The target was a DUF982 domain-containing protein from Alphaproteobacteria.

Target sequence: MQKNHFEVPVTVKTGNEGDSKVLSSPREASDYLLNGWQGKRSAKHRAALQACHDAVSSGKPAMTARRAFVAAAREADLLVSDKVPG

Starting nanobody, numbered sequentially along the chain: DVQLVESGGGLVQAGGSLRLSCAASGFTGGPLYMYWGRQAPGKGREWVSGIIIETGSPAYASSVKGRFTISRDNAKNTLYLQMNNLKPEDTALYYCAKLGLEGGELIDYWGQGTQVTVSS

Predicted complex (target, then binder):
């Protein structure tokens, strides 16, 4: 049972020029926010962490986590795409 | 109550080294993530390095990668930051932080910090 899956994945920068990573779940987003994050750890970064944890731990909507994550990634200029490729 | 106490700061010449320690106590539940941040005069807080507790996986800000090493004592609850090849731009108040859970909510706890001053 996939409780914590993004209906539309999010693509983010990985630190190396031109490299990107596709995040398909709140758990993957949480790991990125913790150890893959290259920007400021702002209020939006913190809110994204909370929303991702809520989705993983208490079954709250993955869409809420996705929305918070995209907002944080955009602020930090780490967002490559929040849409299906193609 | 959670307490984070940093030590090991001081005045050092450029090119020198310091080792910071953070003694953590008073937890409700285990930490998810522990990290070092710093705040230079006139600037906001900057994340420096962190470690995911479950995996032991470390990460570093690009400005310190290759010079700083984060580690954690196996006896637990002590976080270290080895800082080598220090530069004047590393001058800042360095604080230890923990991300933990309180009733389902992620909570950041911070220590008071330890001053690192790098003279040119």

Every structure and outcome here was predicted, and nothing rests on binding measurements.

## Candidate 1: positions 34, 105 and 107

The nanobody edits were M to D at position 34, E to L at 105 and I to V at 107. M34 had no steady target contact, while E105 grazed target Q50 and I107 grazed target R46. The candidate ranked higher than the start and became the working design.

L105 still grazed Q50, and neither D34 nor V107 held a contact. Elsewhere, binder I52 gained packing against target D31, while binder L106 lost it against target H53. The benefit may have been indirect, through loop shape.

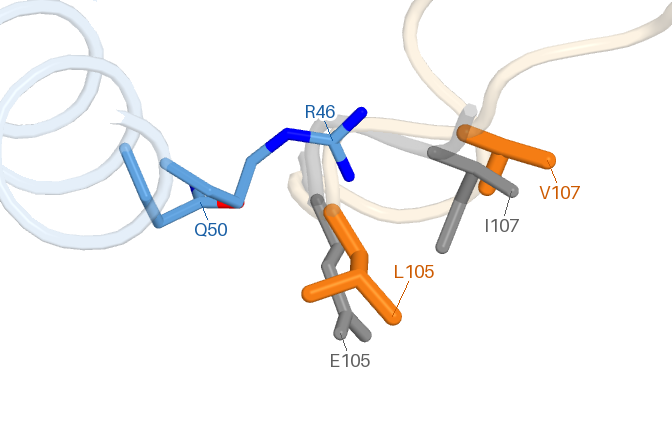
E to L at 105 and I to V at 107 near target R46 and Q50, with old side chains gray, new ones orange and target residues blue. In every panel, a dashed line is a polar contact in that particular model; only those that persist from model to model count as bonds in the text.

## Candidate 2: positions 33, 101 and 106

This candidate changed Y to F at position 33, L to S at 101 and L to D at 106. Y33 had packed against target L34 and hydrogen-bonded to its backbone and to target N35. L101 lay against target H53, and L106 against target L49 and Q50, with a backbone hydrogen bond to Q50.

It ranked far lower than the working design, and no reliable binding pose emerged. Losing the tyrosine hydroxyl and two nonpolar side chains probably removed both hydrogen bonding and packing.

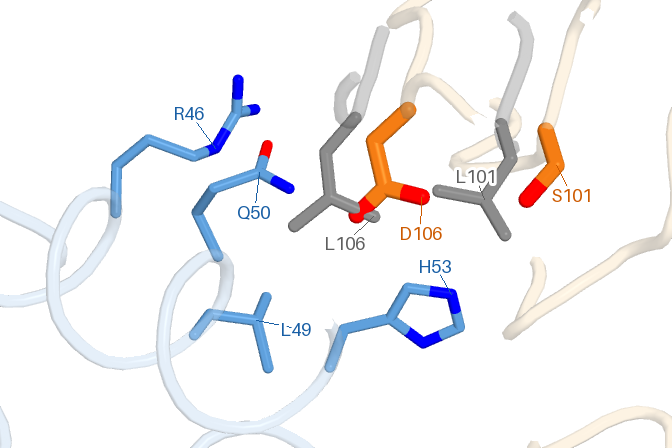
L to D at 106 and L to S at 101, overlaid on the earlier pose beside target R46, L49, Q50 and H53.

## Candidate 3: positions 33 and 57

Y to K at position 33 came with S to V at 57. The tyrosine had engaged target L34 and N35, and the serine had a backbone hydrogen bond to N35. The pair ranked far lower and could not be placed confidently on the target. A flexible, charged lysine was probably a poor substitute for a ring resting against leucine.

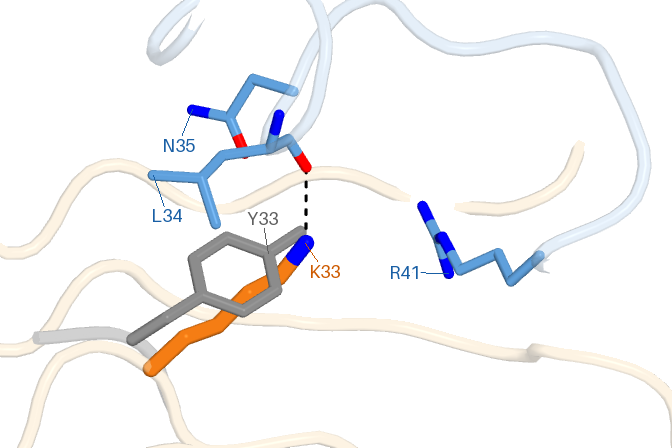
Y to K at 33, with target L34, N35 and R41.

## Candidate 4: positions 32, 99 and 106

Three leucines changed: L to D at position 32, L to V at 99 and L to R at 106. On the target, L32 had contacted H53, L99 had brushed L34, R46 and L49, and L106 had held L49 and Q50. The result ranked far lower, with its placement uncertain. Two new charges at packing positions may have been costly to shield from water.

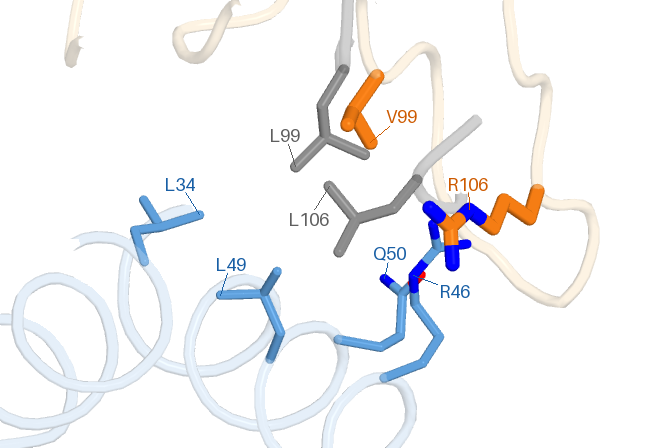
L to R at 106 and L to V at 99, overlaid on the earlier pose with target L34, R46, L49 and Q50.

## Candidate 5: positions 52 and 101

Next came I to K at position 52 and L to H at 101. I52 had nestled against target D31, L34 and N35, and L101 against target H53. This candidate ranked far lower and yielded no dependable complex. Although lysine could in principle pair with D31, the nonpolar packing at these positions plausibly mattered more.

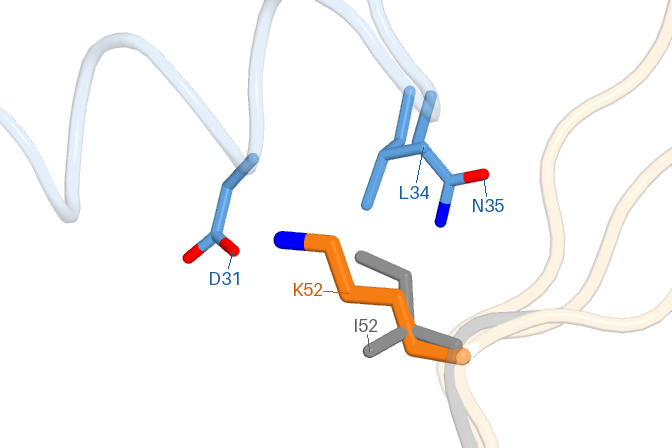
I to K at 52, overlaid on the earlier pose with target D31, L34 and N35.

## Candidate 6: positions 31 and 101

The edits were P to V at position 31, which had no steady target contact, and L to V at 101, which rested on target H53. Ranking higher, this candidate became the working design.

V31 made no steady contact either, V101 kept the H53 packing, and binder L106 regained its own contact with H53. The shorter valine may have let both side chains settle against the histidine, though removing the proline could also have helped CDR1.

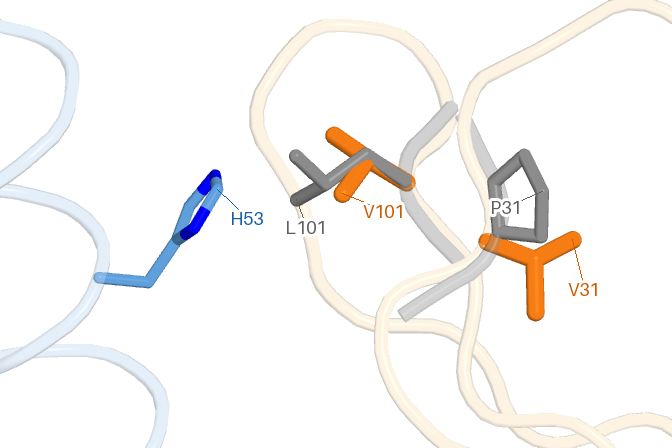
L to V at 101 and P to V at 31, with target H53.

## Candidate 7: positions 33 and 106

Y to P at position 33 was paired with L to I at 106. Y33 had engaged target L34 and N35, while L106 now spanned target L49, Q50 and H53. The candidate ranked far lower, without a trustworthy pose. Proline could not supply tyrosine's hydrogen bonds and may have distorted the loop, so the isoleucine's own effect remained unknown.

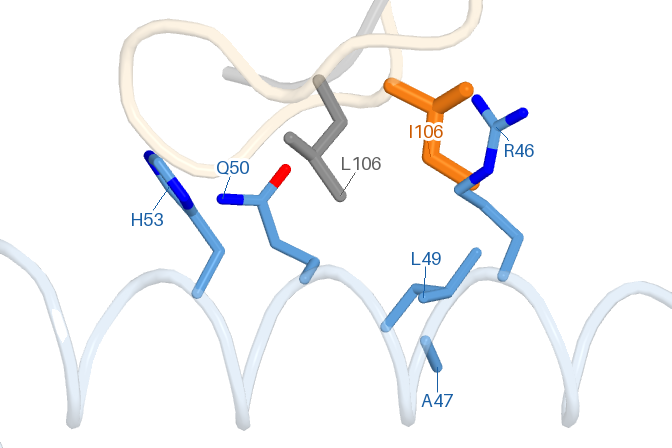
L to I at 106, overlaid on the earlier pose with target R46, A47, L49, Q50 and H53.

## Candidate 8: positions 33 and 108

This candidate combined Y to M at position 33, the partner of target L34 and N35, with D to E at 108, which formed a salt bridge with target R46. It ranked far lower.

E108 kept the salt bridge and M33 still packed against L34, but the tyrosine's hydrogen bonds were gone. Their loss was the likelier cause, suggesting that nonpolar contact alone was insufficient at position 33.

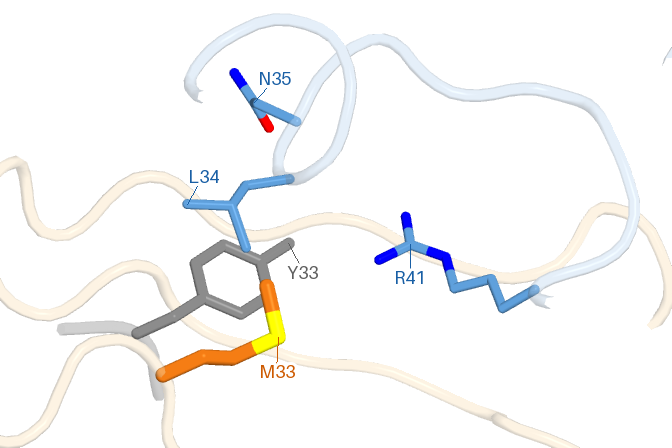
Y to M at 33, with target L34, N35 and R41.

## Candidate 9: positions 55 and 57

Both edits lay in CDR2: T to S at position 55 and S to K at 57. T55 had no steady target contact, and S57 hydrogen-bonded to target N35. The candidate ranked about level with the working design, which was kept. K57 preserved the bond, probably because a backbone interaction depends little on the side chain.

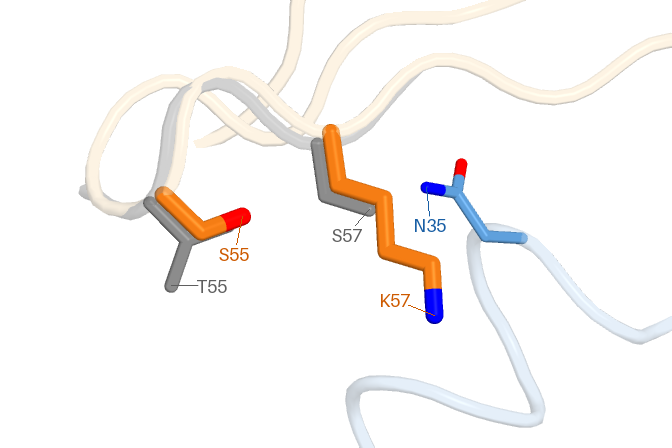
S to K at 57 and T to S at 55, with target N35.

## Candidate 10: positions 33, 99 and 105

The edits were Y to V at position 33, L to Q at 99 and L to M at 105. On the target, Y33 had bonded to L34 and N35, L99 had skimmed L34, R46 and L49, and L105 had skimmed Q50. Together they ranked far lower.

Q99 now packed against L34 and L49, and M105 against Q50. Binder L32 reached target L34, and binder W47 reached target N35 and G36. However, V33 kept only the L34 packing, and binder I52 and L106 lost target D31 and H53, respectively. The added packing apparently could not offset the lost hydrogen bonds and altered fit.

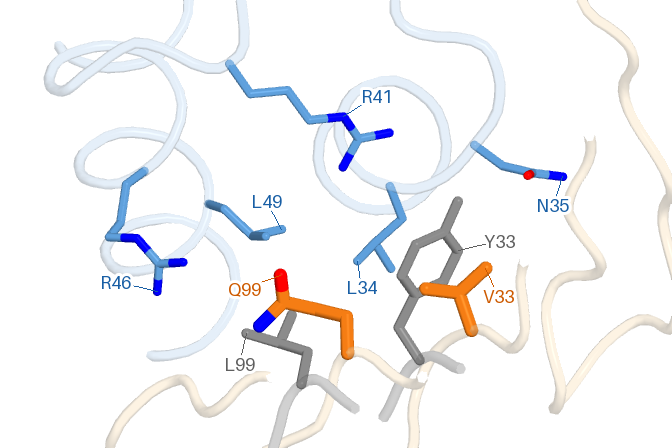
Y to V at 33 and L to Q at 99, with target L34, N35, R41, R46 and L49.

## Candidate 11: positions 31, 34 and 58

V to I at position 31 and D to M at 34 accompanied P to I at 58. Neither V31 nor D34 had a steady contact, and P58 lightly touched target N35. The candidate ranked lower.

Those contacts were unchanged, and binder Y33 gained packing against N35, so the interface did not explain the drop. Reversing the earlier edit at 34 or losing proline's rigidity may have contributed.

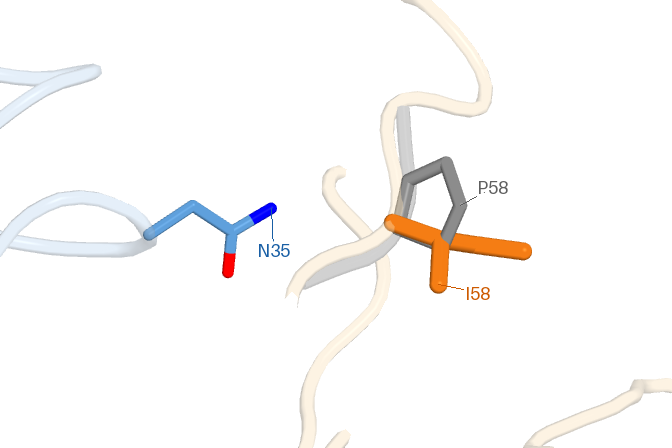
P to I at 58, with target N35.

## Candidate 12: positions 50 and 99

G to T at position 50 was tried with L to Q at 99. G50 had grazed target N35, and L99 target L34, R46 and L49. This combination ranked far lower and left the pose unresolved. Glutamine at 99 had been compatible with a pose in candidate 10, so crowding from a side chain added at 50 was a plausible cause.

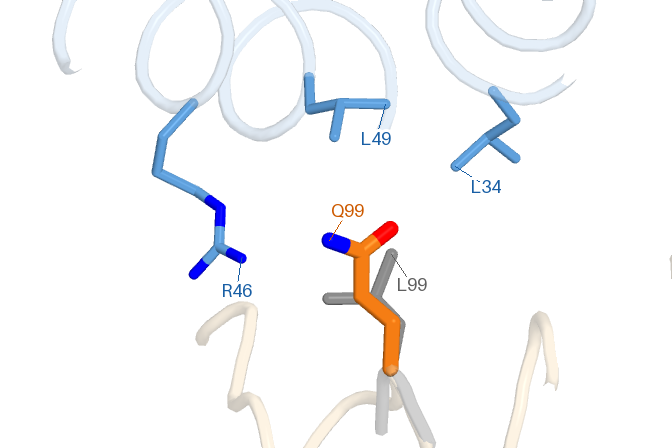
L to Q at 99, overlaid on the earlier pose with target L34, R46 and L49.

## Candidate 13: positions 33, 101 and 104

Here the edits were Y to M at position 33, V to Q at 101 and G to T at 104. Y33 had held target L34 and N35, V101 had met target H53, and G104 had a backbone hydrogen bond to target Q50. The candidate ranked far lower, with no reliable placement. Beyond the missing tyrosine, a polar residue at 101 or reduced flexibility at 104 may have unsettled CDR3.

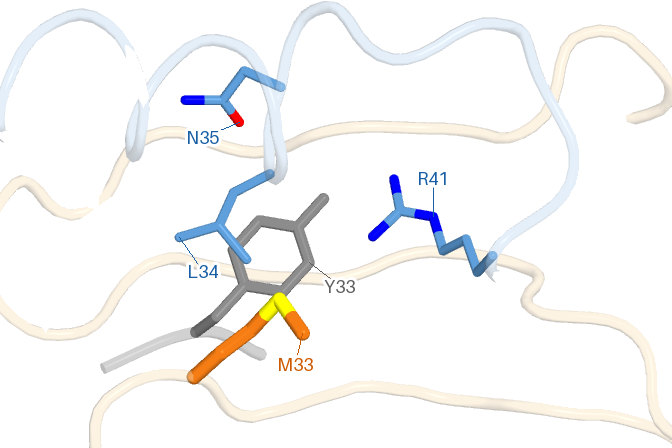
Y to M at 33, beside target L34, N35 and R41.

## Candidate 14: positions 33, 54 and 108

This candidate carried Y to D at position 33, E to D at 54 and D to Q at 108. Y33 had contacted target L34 and N35, while E54 and D108 formed salt bridges with target R27 and R46, respectively. It ranked far lower, and no convincing complex was predicted. Removing the ring, shortening one acid and neutralizing the other could each have done harm.

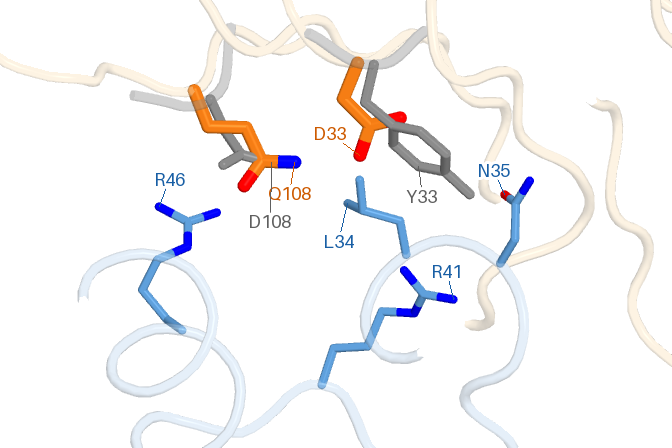
Y to D at 33 and D to Q at 108, overlaid on the earlier pose with target L34, N35, R41 and R46.

## Candidate 15: positions 57, 58 and 106

S to L at position 57 and P to L at 58 joined L to M at 106. S57 had bonded to target N35, P58 had brushed it, and L106 had covered target L49, Q50 and H53. The trio ranked lower.

All those contacts persisted, leaving no clear explanation. As in candidate 11, losing P58 may have loosened the backbone, and methionine may also have fitted less firmly than leucine.

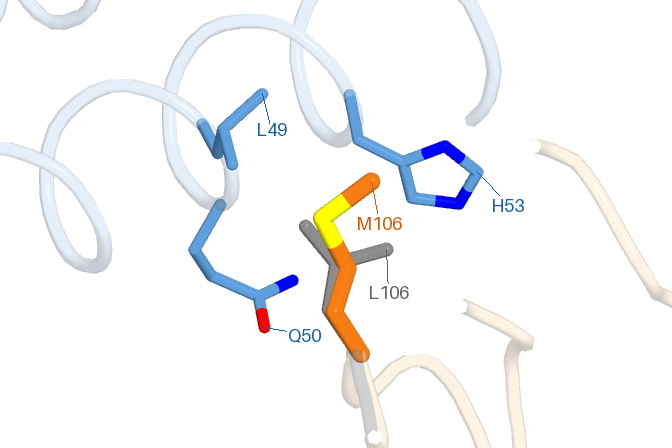
L to M at 106, with target L49, Q50 and H53.

## Candidate 16: positions 33, 57 and 99

The edits were Y to L at position 33, S to L at 57 and L to V at 99. On the target, Y33 had bonded to L34 and N35, S57 to N35, and L99 had grazed L34, R46 and L49. The result ranked far lower.

L57 kept the backbone bond, and V99 grazed only R46 and L49. L33 packed against L34 and N35 without hydrogen bonding, again suggesting that packing could not replace tyrosine's polar contacts.

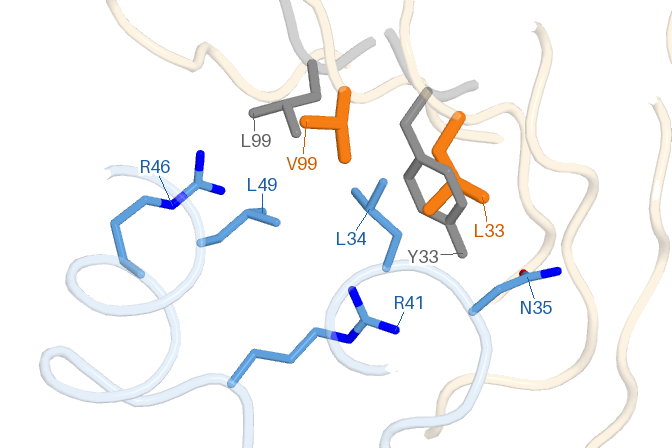
Y to L at 33 and L to V at 99, with target L34, N35, R41, R46 and L49.

## Candidate 17: positions 50, 54 and 57

G to P at position 50 came with E to R at 54 and S to Y at 57. G50 had skimmed target N35, S57 had bonded to it, and E54 had paired with target R27. This candidate ranked far lower and lacked a credible pose. Arginine facing R27 probably turned attraction into repulsion, and proline may have strained the backbone.

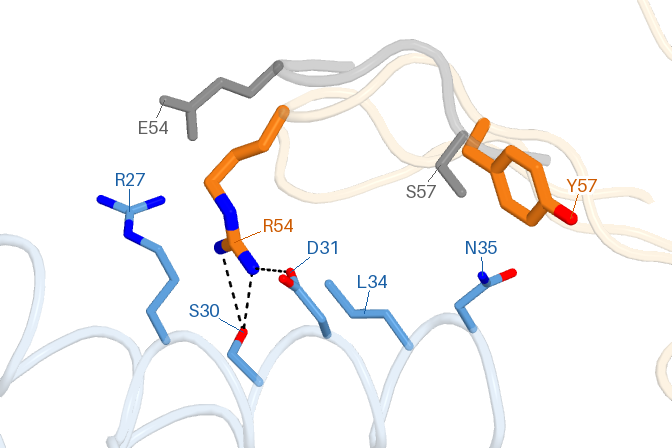
E to R at 54 and S to Y at 57, with target R27, S30, D31, L34 and N35.

## What the predictions favored

Candidate 6 was the best design overall and ranked far higher than the start, although its predicted interface was only moderately confident. It carried P to V at position 31, M to D at 34, L to V at 101, E to L at 105 and I to V at 107.

Final sequence: DVQLVESGGGLVQAGGSLRLSCAASGFTGGVLYDYWGRQAPGKGREWVSGIIIETGSPAYASSVKGRFTISRDNAKNTLYLQMNNLKPEDTALYYCAKLGVEGGLLVDYWGQGTQVTVSS

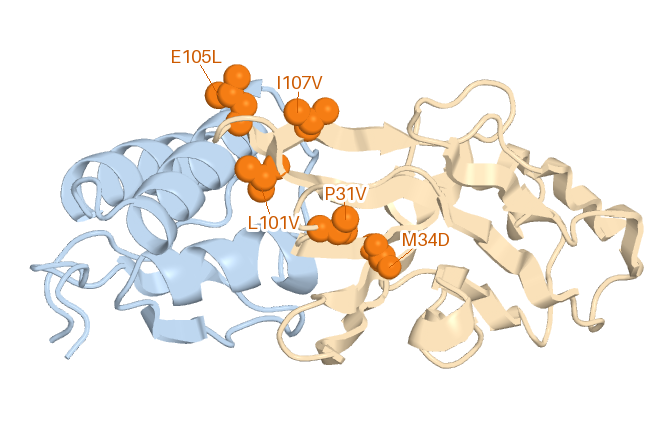
The whole final complex, with the target pale blue, the binder pale orange and side chains that differ from the start as orange spheres.

Because edits always came in groups, preferences at single positions remained inferences. The predictions most consistently favored tyrosine at binder position 33, packing against target L34 and hydrogen-bonding to its backbone and to N35. Every candidate that replaced it ranked far lower.

They also favored aliphatic side chains on the target's helices: I52 against D31, L34 and N35, V101 against H53, and L106 across L49, Q50 and H53. The binder's acidic E54 and D108 complemented target R27 and R46, while its W47 and A59 packed against target R41 and N35. Backbone hydrogen bonds tied binder position 57, which tolerated lysine, to target N35, and positions 104 and 106 to target Q50.

The higher-ranking candidates kept this chemistry, combining a trimmed aliphatic side chain with edits outside the main contacts. The predictions favored keeping G50, P58 and G104, preserving both salt bridges, and avoiding polar or charged side chains at binder positions 32, 52, 101 and 106.